# Changes to a minibinder against an ArsR/SmtB family transcription factor

The target is a metalloregulator ArsR/SmtB family transcription factor.

Target sequence: MAAKQKSFNMERFFQALGDNTRLRLLNLMGDQELCVCYFVEILGQSQPKISRHLAYLRNAGIVTARRDGKWMHYRIVMPPNEGAAQVLQQMLQWFKEEKTMQADRAKLTKACCMPEKFGTLQGVPLPTPVNSFPILASR

Starting binder sequence: GLYDEVEEMYREIVEENIDEMGESNLYMLLPNEGLDFLRENGIDFDDFDELDEAFDRLEDMMLRVIREVAERRARQ

Computed backbone of the complex, before any changes:
Amino acid sequence: MAAKQKSFNMERFFQALGDNTRLRLLNLMGDQELCVCYFVEILGQSQPKISRHLAYLRNAGIVTARRDGKWMHYRIVMPPNEGAAQVLQQMLQWFKEEKTMQADRAKLTKACCMPEKFGTLQGVPLPTPVNSFPILASR
Amino acid sequence: GLYDEVEEMYREIVEENIDEMGESNLYMLLPNEGLDFLRENGIDFDDFDELDEAFDRLEDMMLRVIREVAERRARQ
């Protein structure tokens, strides 16, 4: 029996969003691709724990990984379901008004501007802009 | 079974990459490789409990393999 392209799994999508650490990861990514080193530094969690959360997001189709030499980068990707993409986009807009999410992004800005103050971030590639929601922008 | 094959794959990846990537970057690579291997071999993680169980096994395996290769190389 040949595997077929599967329909979007709504339950998996919402289960992936149902965790505070995963929401913080999504807030940090936003519309940029980010080396995993930033997640570890800003959230203060171990790399295996960060990896587990990112795997759940990846399995739900919310993020994708890219290897660049010794660095692993992550970014939000548009889910293949238009409704899920709209939910995700609105969630990220909502986070702009939340104190904890604002504090995390402030730490990211500081880490990008002063990497020498964060010993684990020396030589780490800077975040790069991405357009995770091109189809929604045309609406 | 499939997890024995994942362990062989993990060992090969770690042996080839530990000098370039180091342990910390390998922690970020291996879970994706393990989950992708399982999916390519017909495992579907529609059930949240199945994903958690698989990840627990992959995490334990990853940490063990990295430790074993690192320790062997430190003795060399």

All structures and binding outcomes described here come from computational prediction, and none has been measured.

1. Changing the binder's M21→Y and P31→L together is predicted to weaken binding relative to the starting design, which remains the reference. M21, in the first helix, lies against target R67 and K70, whereas the tyrosine reaches only K70. Nearby, binder N17 and E20 lose their polar links to R67, and binder N25 loses its hydrogen bond to the K70 backbone. Position 31 only grazes target S51 as either residue. A rigid ring may fit here less well than flexible methionine, though the two changes cannot be separated.

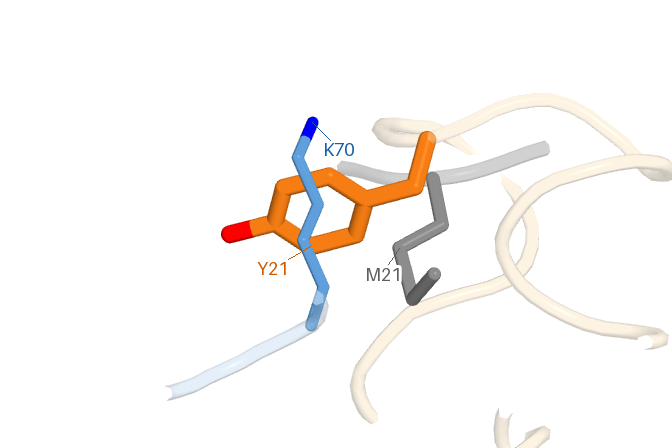
Binder M21→Y beside target K70, with the old binder overlaid on the new pose; the old side chain is gray, the new one orange and target residues blue. In every panel, a dashed line is a polar contact in that particular model; the text follows the consensus of the predictions, so the two can differ.

2. N32→W, in the binder's second helix, is predicted to weaken binding, so the reference stands. The asparagine rests against target R58 and hydrogen-bonds to target Y74. Tryptophan covers more of the target, touching L54, R58, A65 and Y74, but gives up the hydrogen bond. A small polar group seems to suit this spot better than extra bulk.

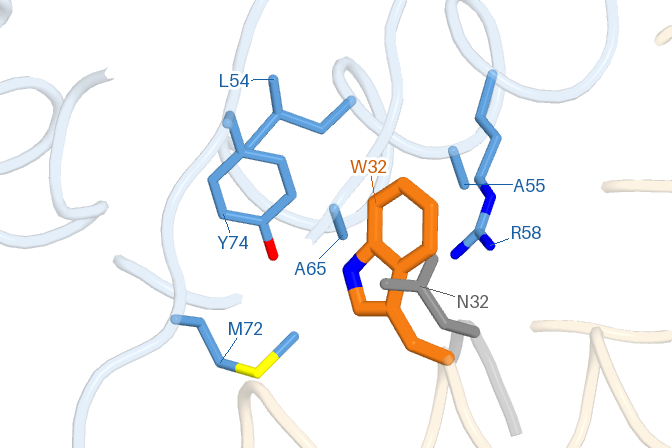
Binder N32→W among target L54, A55, R58, A65, M72 and Y74.

3. With D46→L, in the loop before the binder's third helix, predicted binding is essentially unchanged and the reference is kept. The aspartate hydrogen-bonds to target N9 and forms a salt bridge with target R12, while leucine only brushes them. Such polar links may be worth little if they are exposed, because water competes for the same groups.

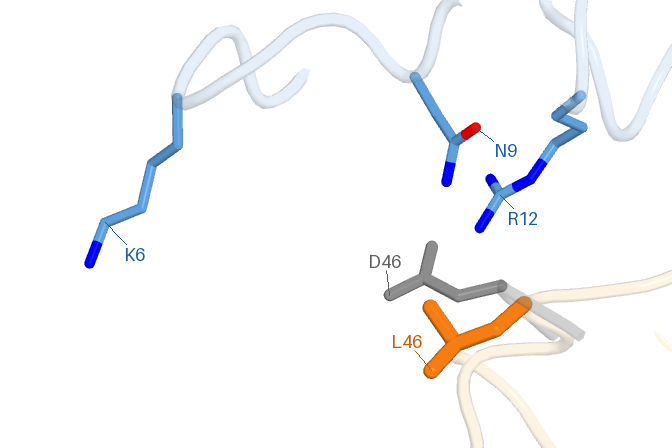
Binder D46→L near target K6, N9 and R12.

4. D36→M, in the binder's second helix, is predicted to weaken binding greatly and is discarded. The aspartate forms a salt bridge with target R58, which neutral methionine cannot replace. The changed binder has no reliable predicted placement, so its contacts cannot be interpreted. The likely lesson is that this charge pair, close to the packing between binder N32 and R58, helps position the helix.

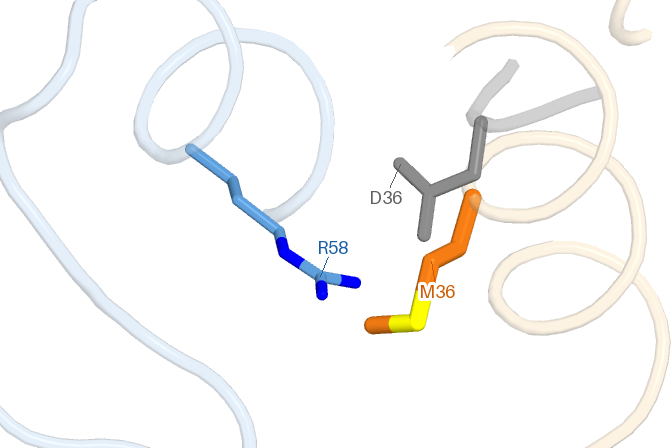
Binder D36→M and target R58.

5. The binder changes L29→F and D52→Y are together predicted to weaken binding, and neither is kept. In the second helix, phenylalanine retains the leucine's contact with target M72 and adds target R67. In the third, tyrosine lies against target Y56 but sacrifices the aspartate's hydrogen bond to it and the salt bridge with target R52. Binder Y27 also loses its packing against target Q47 and P48. The lost polar bonds are a plausible cost, though the pair leaves the cause open.

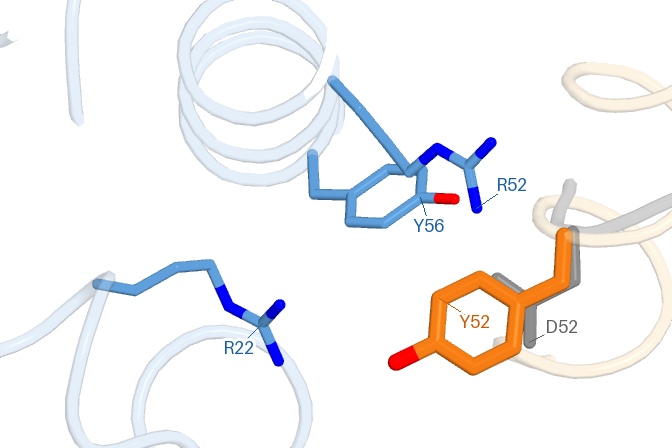
Binder D52→Y with target R22, R52 and Y56.

6. Combining N25→H and L51→F in the binder is predicted to strengthen binding, and this design becomes the reference. Near the start of the second helix, N25 touches target K70 and hydrogen-bonds to its backbone; histidine drops that bond but lies against both K70 and W71. In the third helix, phenylalanine keeps the leucine's contacts with target Y56 and N59 and extends to A55. Both rings broaden an existing patch, which may outweigh the loss of binder E20's salt bridge and some of binder Y27's packing. Either change, or both, could be responsible.

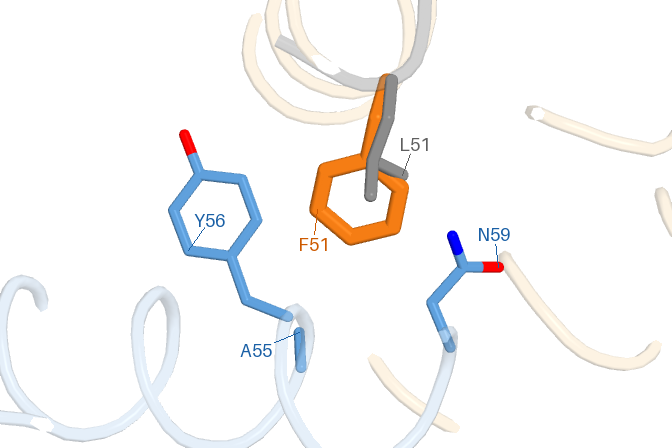
Binder L51→F beside target A55, Y56 and N59.

7. Binder H25→Y is predicted to weaken binding relative to the new reference, so histidine stays. Tyrosine still touches target K70 but no longer W71, and binder N17 loses its hydrogen bond to target R67. An aromatic ring alone is evidently not enough: the smaller histidine probably fits better where the target's loop runs into a strand.

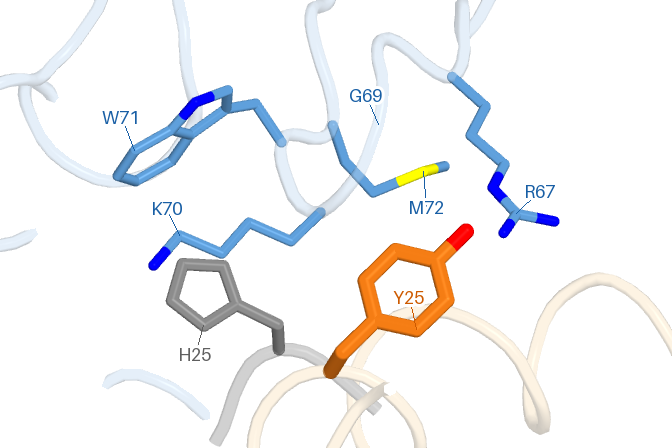
Binder H25→Y near target R67, G69, K70, W71 and M72.

8. Changing binder R39→D and F55→D is predicted to weaken binding sharply, and both are dropped. R39, in the second helix, sits near the like charge of target R58; the aspartate removes that repulsion but makes only a glancing contact with target N59. In the third helix, F55 covers target R52 and A55, while its replacement forms a salt bridge with R52 and leaves A55. The charges look better matched, yet they may not repay the loss of a broad nonpolar face. Neither change is tested alone.

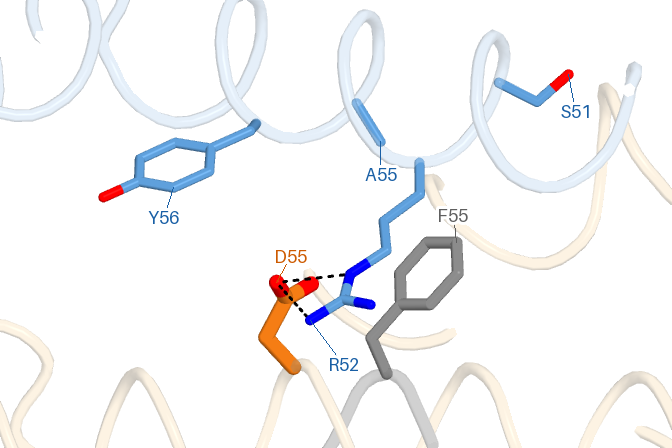
Binder F55→D with target S51, R52, A55 and Y56.

9. S24→L, at the start of the binder's second helix, is predicted to strengthen binding and is carried into the reference. The serine residue's one contact is a backbone hydrogen bond to target Q47. Leucine instead nestles against target V36, C37, V40 and Q47, and neighboring binder H25 gains packing and a hydrogen bond to the backbone of target M72. This single change probably works by covering a largely hydrophobic patch that serine is too small and polar to use.

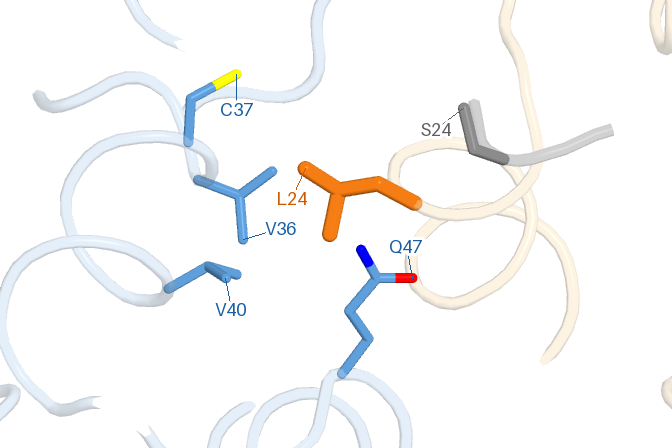
Binder S24→L with target V36, C37, V40 and Q47.

10. Binder Y27→L with E59→W leaves predicted binding about level, and the reference holds. Y27, in the second helix, lies against target Q47 and P48 and makes a backbone hydrogen bond to target S51; leucine scarcely reaches this surface. From the third helix, tryptophan trades the glutamate's salt bridge with target R52 for packing on P48 and S51. One ring may be making up for the other, so this does not show that Y27 is dispensable.

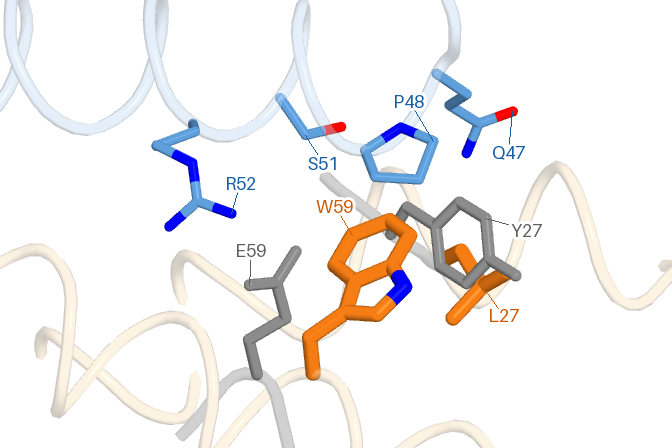
Binder E59→W and Y27→L around target Q47, P48, S51 and R52.

11. Together, binder M28→L and D46→N are predicted to weaken binding and are not retained. M28 extends from the second helix to target V36, I50, S51, M72 and Y74. The shorter, branched leucine keeps V36 and M72 and adds Q47 but misses the rest, and binder L24 slips off target V36 and C37. N46 loses the salt bridge to target R12. Since design 3 tolerates losing that bridge, position 28 is the likelier cause, although it is not isolated.

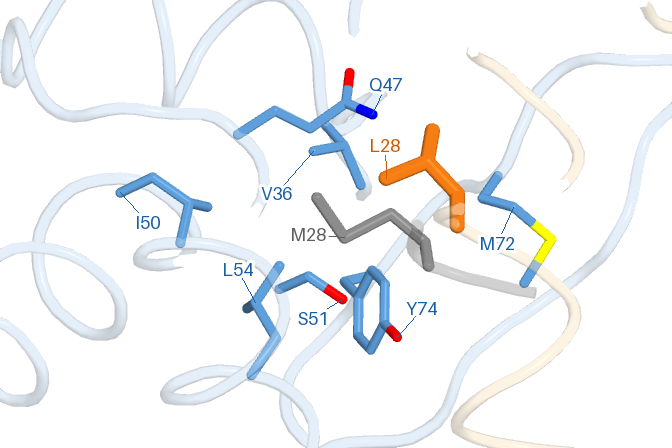
Binder M28→L among target V36, Q47, I50, S51, L54, M72 and Y74.

12. F48→E, early in the binder's third helix, makes little difference to predicted binding and is not adopted. The phenylalanine touches target Y56. Glutamate keeps that contact and adds a salt bridge with target R22, while binder D44 regains one with target R12. These charge pairs may simply offset the loss of the ring.

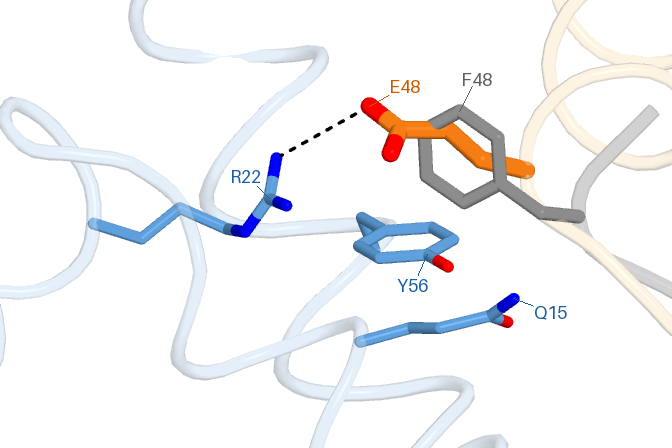
Binder F48→E near target Q15, R22 and Y56.

13. The binder pair Y27→F and L29→P is predicted to weaken binding severely, leaving the reference in place. F27 holds none of the tyrosine's contacts with target Q47, P48 and S51. P29 still touches target M72 and adds R67, but binder N17 and M21 lose their hold on R67, and M21 also leaves target K70. Proline lacks the backbone NH that a helix uses for hydrogen bonding, so it may distort this heavily used stretch. The missing tyrosine hydroxyl could also contribute.

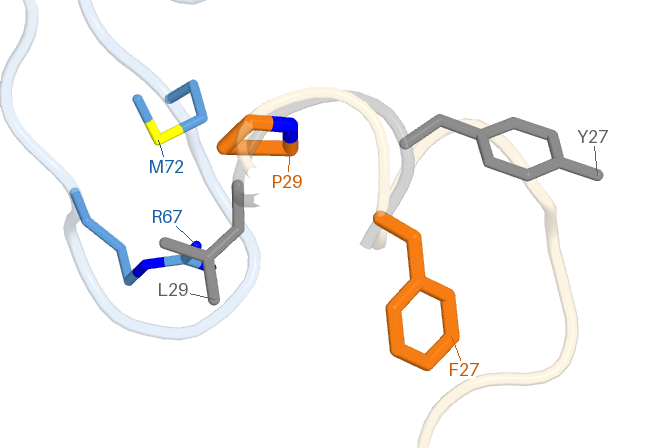
Binder Y27→F and L29→P with target R67 and M72, the old binder overlaid on the new pose.

14. Binder F45→L and E53→R are jointly predicted to strengthen binding, giving a new reference. Loop residue F45 makes backbone hydrogen bonds to target R12 and N59, and leucine keeps only the one to N59. Position 53, in the third helix, has no lasting target contact before or after. The contacts do not explain this gain, and it cannot be assigned to either change.

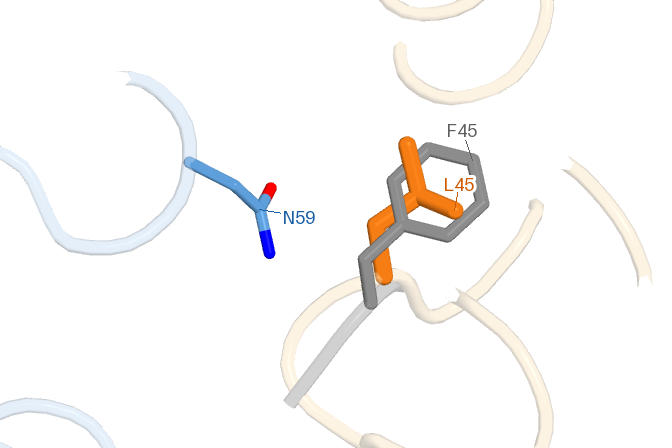
Binder F45→L beside target N59.

15. Introducing H25→I and D52→I into the binder is predicted to weaken binding greatly, so both are set aside. H25 lies against target K70, W71 and M72 and hydrogen-bonds to the M72 backbone; isoleucine retains only K70. D52's salt bridge with target R52 and its contacts with target Y56 shrink to a faint touch on R52. Binder M21 and M28 also come away from M72. Removing polar anchors from two helices at once probably explains the loss, consistent with designs 5 and 7, though the share of each is unknown.

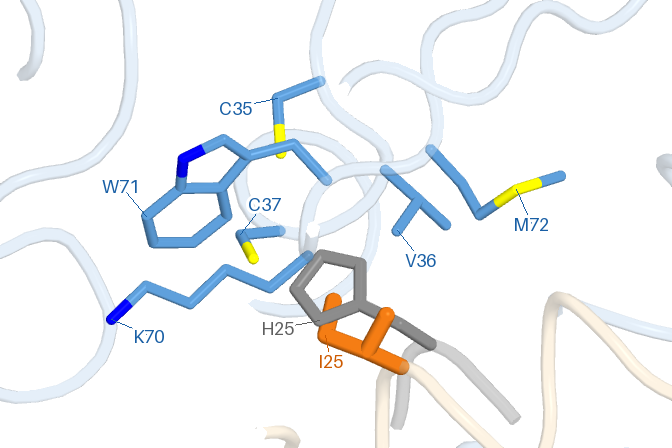
Binder H25→I with target C35, V36, C37, K70, W71 and M72.

16. G22→P, in the loop between the binder's first two helices, has no clear effect on predicted binding and is left out. Glycine has no consistent target contact, whereas proline touches target K70. Meanwhile, binder E20 leaves K70 and binder M21 leaves target M72, so contacts seem mostly to be redistributed. Loops often accommodate proline more readily than the middle of a helix does.

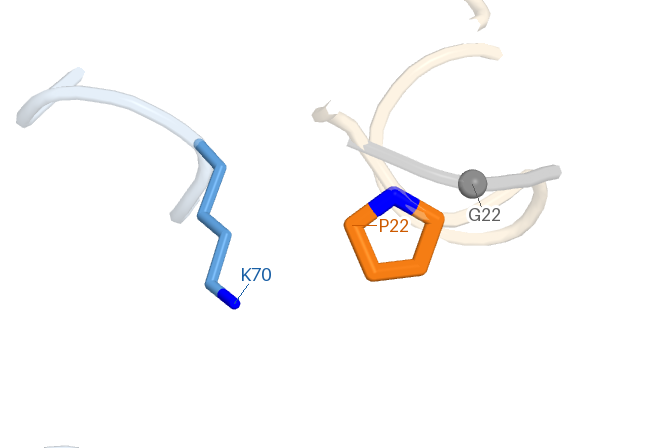
Binder G22→P next to target K70.

17. Binder F48→E, now made on the reference from design 14, again leaves predicted binding much the same and is not kept. Here the phenylalanine rests against target Q15, and glutamate hydrogen-bonds to that residue instead. With different partners from design 12 but the same outcome, this looks like a tolerant position at the edge of the interface.

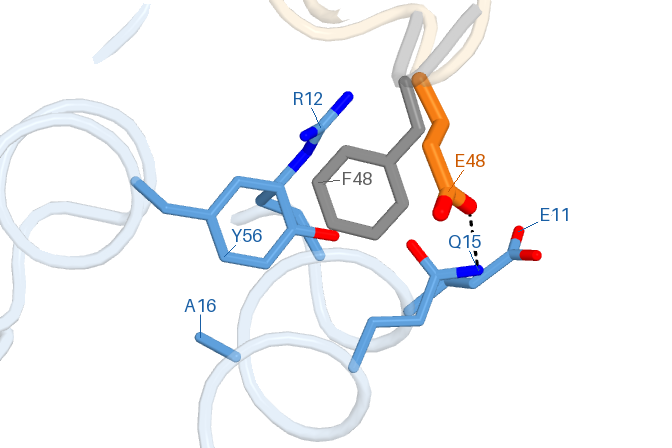
Binder F48→E near target E11, R12, Q15, A16 and Y56.

The best overall is design 14, which carries S24→L, N25→H, F45→L, L51→F and E53→R. Its interface is modelled with confidence, and it is predicted to bind far more strongly than the starting design.

Final binder sequence: GLYDEVEEMYREIVEENIDEMGELHLYMLLPNEGLDFLRENGIDLDDFDEFDRAFDRLEDMMLRVIREVAERRARQ

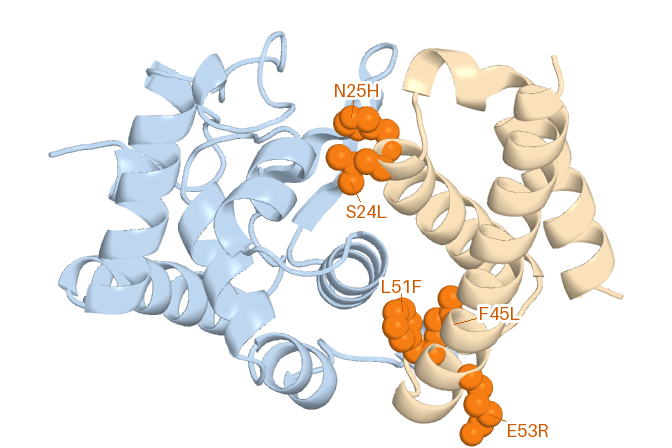
The final complex, with the target pale blue, the binder pale orange and side chains that differ from the start shown as orange spheres.

For this target, the predictions favor a binder whose second helix combines well-fitted nonpolar side chains with a few polar anchors. The clearest single gain is leucine at binder position 24, against target V36, C37 and V40. Histidine at binder 25 suits the target's K70–M72 stretch, small polar N32 suits target R58 and Y74, and acidic D36 pairs with R58. Paired changes also suggest keeping flexible methionines at binder 21 and 28, near target M72.

On the binder's third helix, the predictions favor phenylalanines at 51 and 55 over the target helix bearing A55, with D52 bonding to target R52 and Y56, although this evidence also comes from paired changes. Binder L45 and R53 are favored together for reasons that remain unclear, while positions 22, 46 and 48 tolerate the single changes tried.

The predictions argue against tyrosine at binder 25, tryptophan at 32 and removing the charge at 36. Less directly, they argue against proline inside the second helix, nonpolar or aromatic replacements for D52, and trading the ring at 55 for a charge. A new salt bridge or a larger contact patch does not by itself mean stronger predicted binding.